# Antibody replacements against Clostridium histidinol-phosphate transaminase

Target sequence: MYETTFKELNIEYIKSYVSFIMFKLGEKASELVDFLQRNRIIVKDGKLIGMNGFVRISMGTEEQNRIVIDNIKKFLTHNY

Starting Fv, numbered sequentially along each chain: VH: EVQLEESGGGLVTPGGSLRLSCAASGYSLSDSPASWVRQTPEKRLEWVAFISLFSIIKSYPDTVKGRFTISRDDAKNTLYLQMSSLQSEDTAMYYCTRIAKRGAMYWGRGTTLTVSS VL: QAVVTQESALTTSPGETVTLTCRSSTGAITDEYHVNWVQEKPDHLFTGLIGATSNRVAGVPVRFSGSLIGGKAALTITGAQTEDEAIYFCALRYDAHTVFGGGTKLTVL

Predicted structure:
Amino acid sequence: MYETTFKELNIEYIKSYVSFIMFKLGEKASELVDFLQRNRIIVKDGKLIGMNGFVRISMGTEEQNRIVIDNIKKFLTHNY
Amino acid sequence: EVQLEESGGGLVTPGGSLRLSCAASGYSLSDSPASWVRQTPEKRLEWVAFISLFSIIKSYPDTVKGRFTISRDDAKNTLYLQMSSLQSEDTAMYYCTRIAKRGAMYWGRGTTLTVSS
Amino acid sequence: QAVVTQESALTTSPGETVTLTCRSSTGAITDEYHVNWVQEKPDHLFTGLIGATSNRVAGVPVRFSGSLIGGKAALTITGAQTEDEAIYFCALRYDAHTVFGGGTKLTVL
């Protein structure tokens, strides 16, 4: 789901592993983290783990992952 | 002060092609999604193209999909609309728009496209 | 595809409060949608008034407000002025798509 969506959206990402996915947003990474937090979605700002400009998302249920993807799309389109 | 200035409109015969440009000033084009909206001679507004942050999402209504392409050049701070296979119903005034945070929408003054034989 | 419907025309007087509405053919407009209100004045001058259903755009007079009422989007002008005579469009935004209403001609006499 995440990898298919990121490929369709041309978002640079590190290939998925068992428990999380990393993707690159550059300078807007922290802004996305704050936006997701305001929408009750907790993700890791990559700058806290030496991956500046990336966002780390823990894999959840398919429904949870869909909710996260939908909110990322809202951020990219200013639908918030 | 945010300003959007469209250019490149004109008279084209059916089947022709034309590229519209929109010069943005007062903000970096890369900081906001953008769109193209047209007003038909019947005074109806129609959205015709959208481009997201980082140019990741581009979308179009079915009426223009496959014929219109939105793009932008962040170094020139310019938005484009490439139009091909133009039809008489594409005749309209074309506006570029900025969609700032919380949906604040800024409009240019428009450029006219006429498709006529 | 959704059809967005607005009153074709409304008449008001200076100082009166007037409400323009915006309805979707697919059902109630919820906060899932971001509703924009746009003003058109001569000559083809378009000004965004409201984004995100209720967010007044910078520089827009405070007499303009946006809301959801009874499953419709509403633009309320509290204390209308003669310069408010214009055509007002609503637009429903969802994902990367936008659908405009047909516009309401507001006359201020």

All structures and effects described here come from computational prediction, and none has been confirmed by experiment.

## Heavy I56V

What does heavy I56V, in CDR-H2, do to the starting design, our initial reference?

Predicted affinity is about the same, so the reference stays. Heavy Ile56 packs against target Leu9, Ile11 and Leu76, whereas valine reaches only Leu9. The other two contacts appear dispensable here.

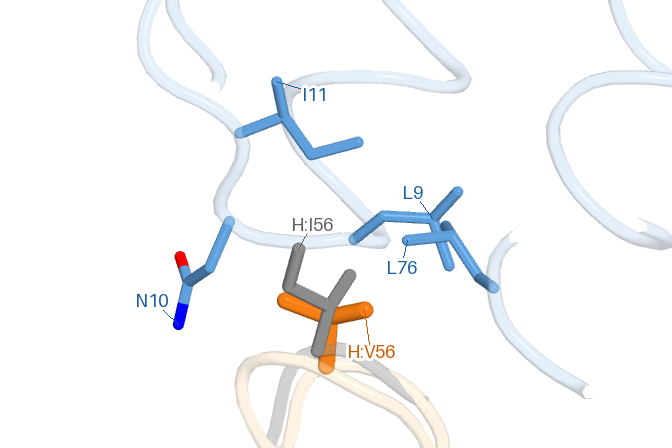
Heavy I56V near target Leu9, Ile11 and Leu76, with the old side chain gray, the new one orange and target residues blue. The close-ups each come from a single predicted structure, whose polar contacts are dashed; the text follows the consensus of the predictions, so the two can differ.

## Heavy F54P

How does heavy F54P, in the same loop, compare?

This mutant has lower predicted affinity and is dropped. Heavy Phe54 rests against target Leu25, Lys28 and Leu76, but proline cannot be placed reliably. Its restricted backbone may distort the loop.

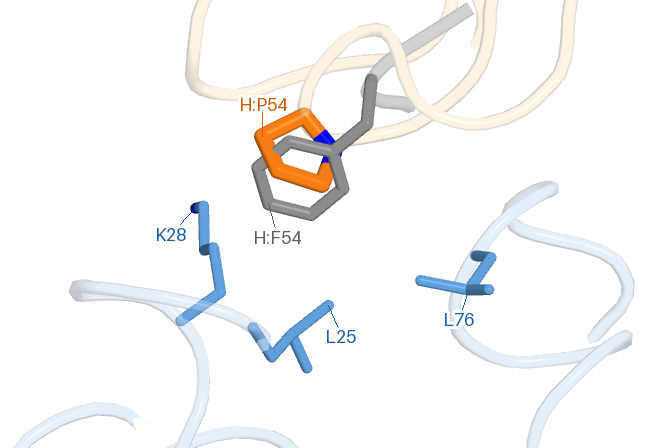
Heavy F54P near target Leu25, Lys28 and Leu76.

## Light D95Y

What follows from light D95Y in CDR-L3?

Predicted affinity is higher, and the mutant becomes the reference. Light Asp95 makes a backbone hydrogen bond to target Asn79; tyrosine instead packs against target Lys73 and Lys74. Covering their hydrocarbon stems with a ring plausibly outweighs the hydrogen bonds lost, including those from light His34 and Arg93 to target Asn79.

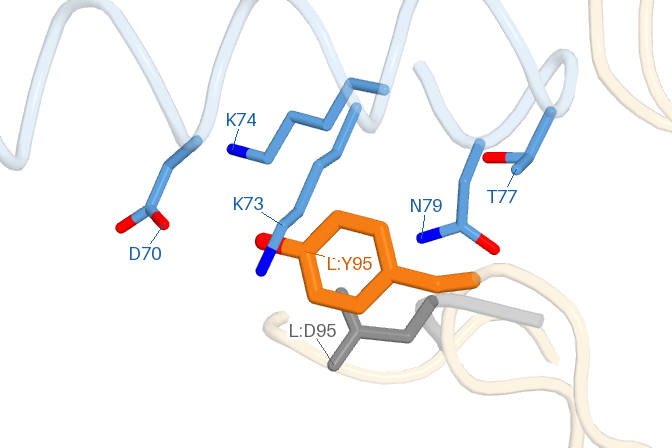
Light D95Y near target Asp70, Lys73, Lys74 and Asn79.

## Heavy A100D/light E32G

How does heavy A100D/light E32G, in CDR-H3 and CDR-L1, fare?

The pair gives higher predicted affinity and joins the reference. Heavy Asp100 keeps alanine's backbone hydrogen bond to target His78. Light Glu32 only grazes target Asn79, while glycine bonds to it through the backbone, and light His34 gains a hydrogen bond to the target Tyr80 backbone. Glycine's flexibility may help, but neither replacement is tested alone.

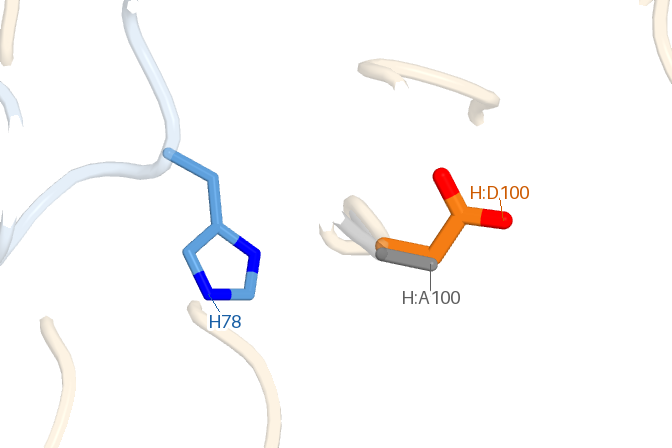
Heavy A100D beside target His78.

## Light Y33F

What is the effect of light Y33F in CDR-L1?

The reference stands, with predicted affinity essentially unchanged. Neither ring contacts the target consistently, so the hydroxyl probably contributes little.

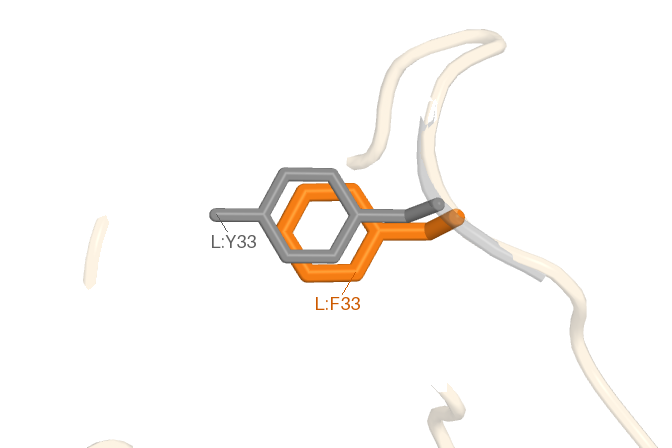
Light Y33F, with no target residue close enough to draw.

## Light A96L

What happens with light A96L in CDR-L3?

Predicted affinity is much lower, and alanine stays. Light Ala96 just brushes target Thr77, and leucine has no dependable modelled position. Crowding is possible, though the contacts do not establish a cause.

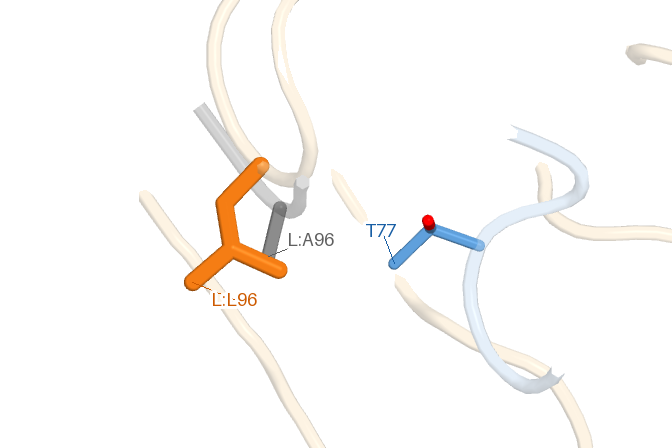
Light A96L beside target Thr77.

## Heavy P33V/light H34L

How does heavy P33V/light H34L, in CDR-H1 and CDR-L1, compare?

With higher predicted affinity, this mutant is the new reference. Heavy Val33 packs on target Thr77 and His78, as proline does. Light Leu34 keeps histidine's packing on target Asn79 and Tyr80 but gives up the hydrogen bond to Tyr80.

Elsewhere, light Arg93 gains a hydrogen bond to the target His78 backbone and light Tyr95 gains one to target Asp70, while heavy Phe54 leaves target Leu76. The two aliphatic side chains may seat the target's loop better, but their contributions cannot be separated.

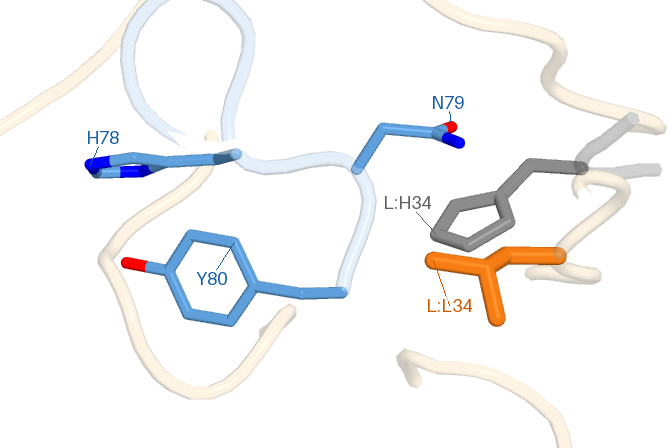
Light H34L near target His78, Asn79 and Tyr80.

## Heavy K101T

What does heavy K101T do in CDR-H3?

Little changes in predicted affinity, so lysine is retained. Heavy Lys101 makes a backbone hydrogen bond to target His78, whereas threonine only skims His78 and Tyr80. Lysine's initial salt bridge with target Glu31 is already absent from the reference, which may explain the tolerance.

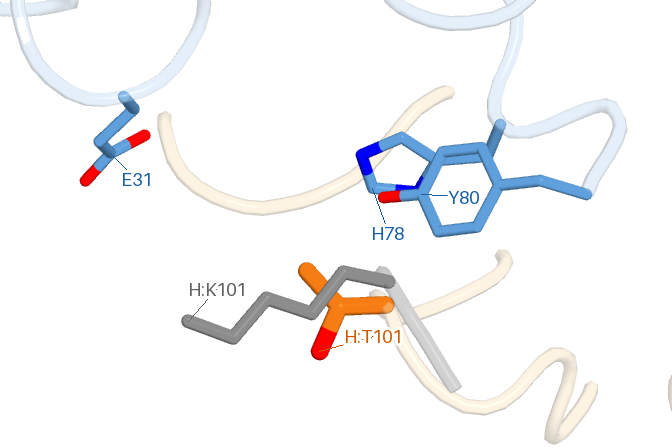
Heavy K101T near target Glu31, His78 and Tyr80.

## Heavy S52A/light R93K

What results from heavy S52A/light R93K, in CDR-H2 and CDR-L3?

Predicted affinity is lower, and neither replacement is kept. Heavy Ser52 packs against target Leu76, while alanine makes only marginal contact with Leu76 and Thr77. Light Lys93 preserves arginine's hydrogen bonds to the backbone of target Thr77 and His78 and adds one to Asn79. Looser packing at heavy position 52 could be responsible, but either replacement may contribute.

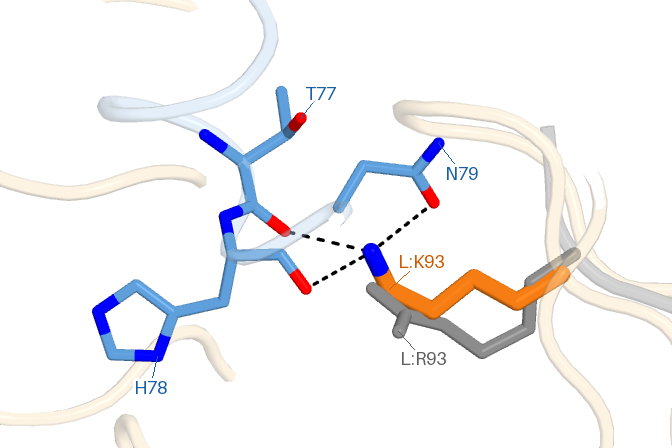
Light R93K near target Thr77, His78 and Asn79.

## Heavy S52T

How does heavy S52T fare on its own?

The mutant is set aside with much lower predicted affinity. Threonine adds target Thr77 to serine's contact with Leu76. However, heavy Leu53 and Ile57 both lose their packing on target Leu76, and Leu53 also loses its backbone-to-backbone hydrogen bond with it. One extra methyl group seems enough to unseat the neighbors.

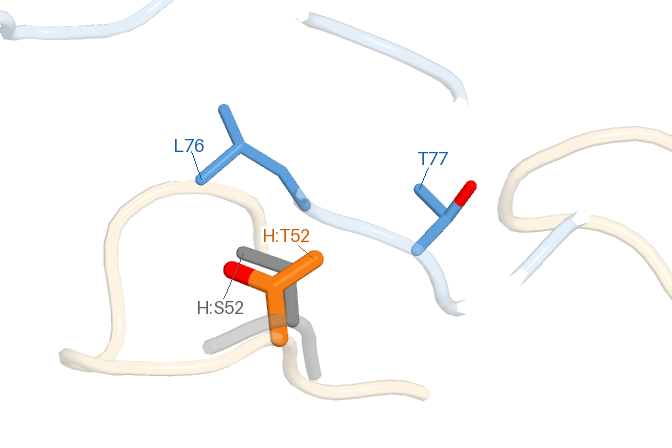
Heavy S52T beside target Leu76 and Thr77.

## Heavy F54V

What comes of heavy F54V in CDR-H2?

Higher predicted affinity makes this mutant the reference. Phenylalanine packs on target Leu25 and Lys28, valine on Lys28 alone. Heavy Ser30 gains a backbone hydrogen bond to target Lys28, although heavy Asp31 now sits near the like-charged target Glu31. A smaller side chain may let CDR-H1 approach, without the backbone restriction of proline.

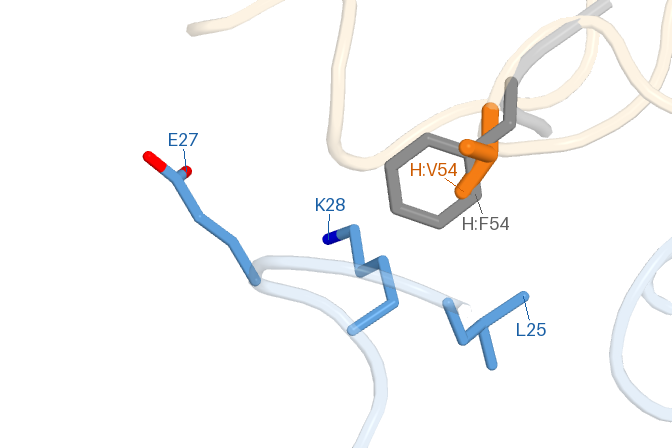
Heavy F54V near target Leu25, Glu27 and Lys28.

## Heavy S52W

How does heavy S52W compare with this reference?

Predicted affinity is far lower, so serine remains. Tryptophan reaches beyond target Leu76 to Leu9, Lys73 and Thr77. Several neighbors gain contacts, but heavy Ile56 loses target Leu9 and Ile11. The bulky ring probably forces a poorer arrangement of the loop.

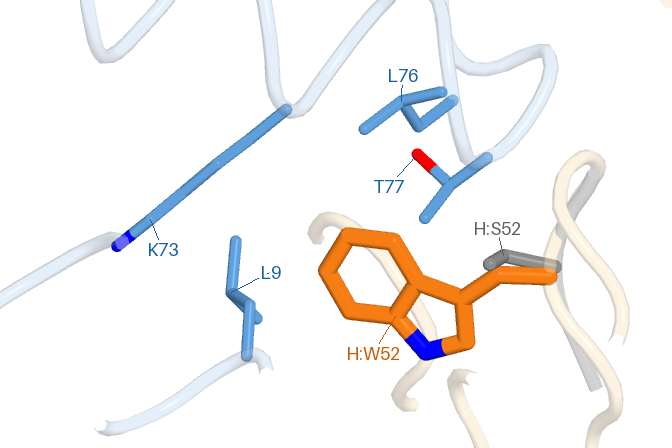
Heavy S52W near target Leu9, Lys73, Leu76 and Thr77.

## Heavy I56F/I57L

What does the CDR-H2 pair heavy I56F/I57L do?

It yields lower predicted affinity and is not carried forward. Heavy Phe56 trades target Leu9 and Leu76 for Leu25 while keeping Ile11. Heavy Leu57 keeps target Leu9 but loses Leu76. Valine at heavy position 56 gives up that Leu76 contact harmlessly, so the cost may lie in both positions losing it or in the altered side-chain shapes.

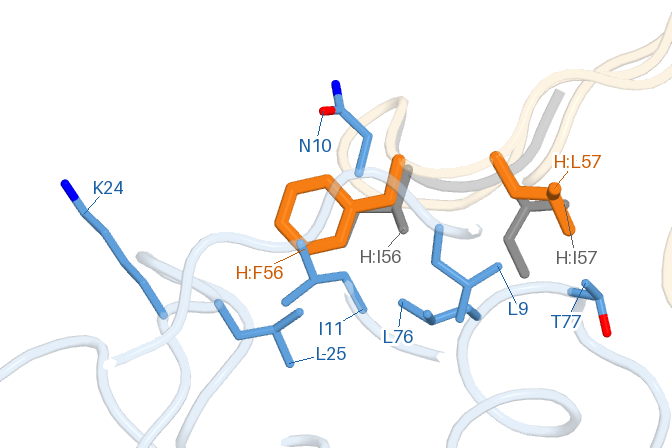
Heavy I56F/I57L near target Leu9, Ile11, Leu25 and Leu76.

## Heavy S52F/light Y95H

What is the outcome of heavy S52F/light Y95H, in CDR-H2 and CDR-L3?

The reference holds, because predicted affinity is much lower. Heavy Phe52 adds target Leu9 and Thr77 to Leu76, while heavy Val54 loses target Lys28 and heavy Ile56 loses target Leu9. Light His95 keeps tyrosine's contacts with target Asp70 and Lys73 but not Lys74 or Asn79. Crowding at heavy position 52 would fit the threonine and tryptophan results, though histidine may share the cost.

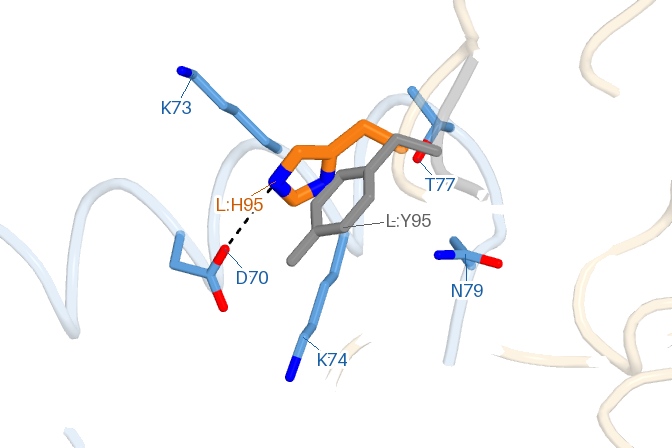
Light Y95H near target Asp70, Lys73, Lys74 and Asn79.

## Heavy L53R

What happens with heavy L53R in CDR-H2?

Predicted affinity is far lower, and leucine stays. Arginine preserves leucine's packing on target Phe75, Leu76 and His78 and the backbone hydrogen bond with Leu76. It adds a salt bridge to target Glu31 but also approaches the positive target Lys28. That repulsion, along with placing a charge against nonpolar residues, probably outweighs the bridge.

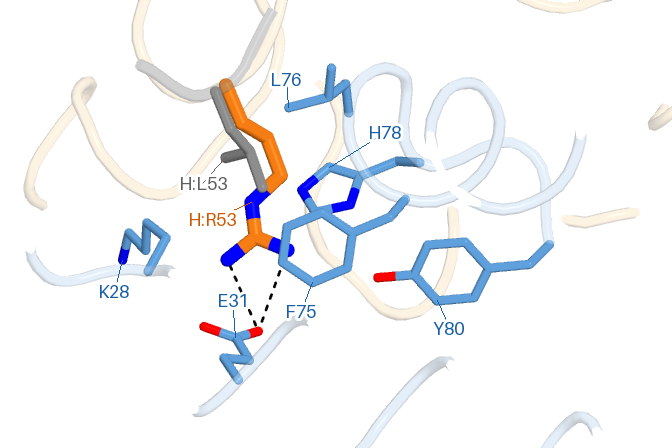
Heavy L53R near target Lys28, Glu31, Phe75, Leu76 and His78.

## The resulting design and what the target wants

The best design carries heavy P33V/F54V/A100D and light E32G/H34L/D95Y. Its interface is modelled confidently, and its predicted affinity is much higher than the starting design's.

Final sequence: VH: EVQLEESGGGLVTPGGSLRLSCAASGYSLSDSVASWVRQTPEKRLEWVAFISLVSIIKSYPDTVKGRFTISRDDAKNTLYLQMSSLQSEDTAMYYCTRIDKRGAMYWGRGTTLTVSS VL: QAVVTQESALTTSPGETVTLTCRSSTGAITDGYLVNWVQEKPDHLFTGLIGATSNRVAGVPVRFSGSLIGGKAALTITGAQTEDEAIYFCALRYYAHTVFGGGTKLTVL

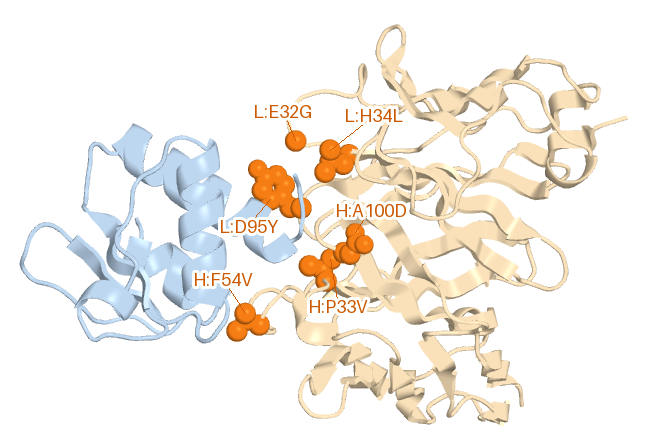
The whole final complex, with the target pale blue, the binder pale orange and side chains that differ from the start as orange spheres.

Around target Leu9, Ile11, Phe75 and Leu76, the predictions favor aliphatic side chains: heavy Leu53, Ile57, and isoleucine or valine at 56. They also favor serine at heavy 52 and a compact valine at heavy 54, beside target Lys28.

Along target Thr77 to Tyr80, the favored design packs with heavy Val33, heavy Phe50 and light Leu34. Hydrogen bonds come from light Arg93 and the backbones of heavy residues 99 to 101 and light Gly32. A tyrosine at light 95 suits target Asp70, Lys73 and Lys74, offering both a ring and a hydrogen bond.

The predictions argue against anything larger than serine at heavy 52, arginine at heavy 53, proline at heavy 54, leucine at light 96 and the heavy Phe56/Leu57 pair. An added contact is a poor trade when it appears to displace the packing around it.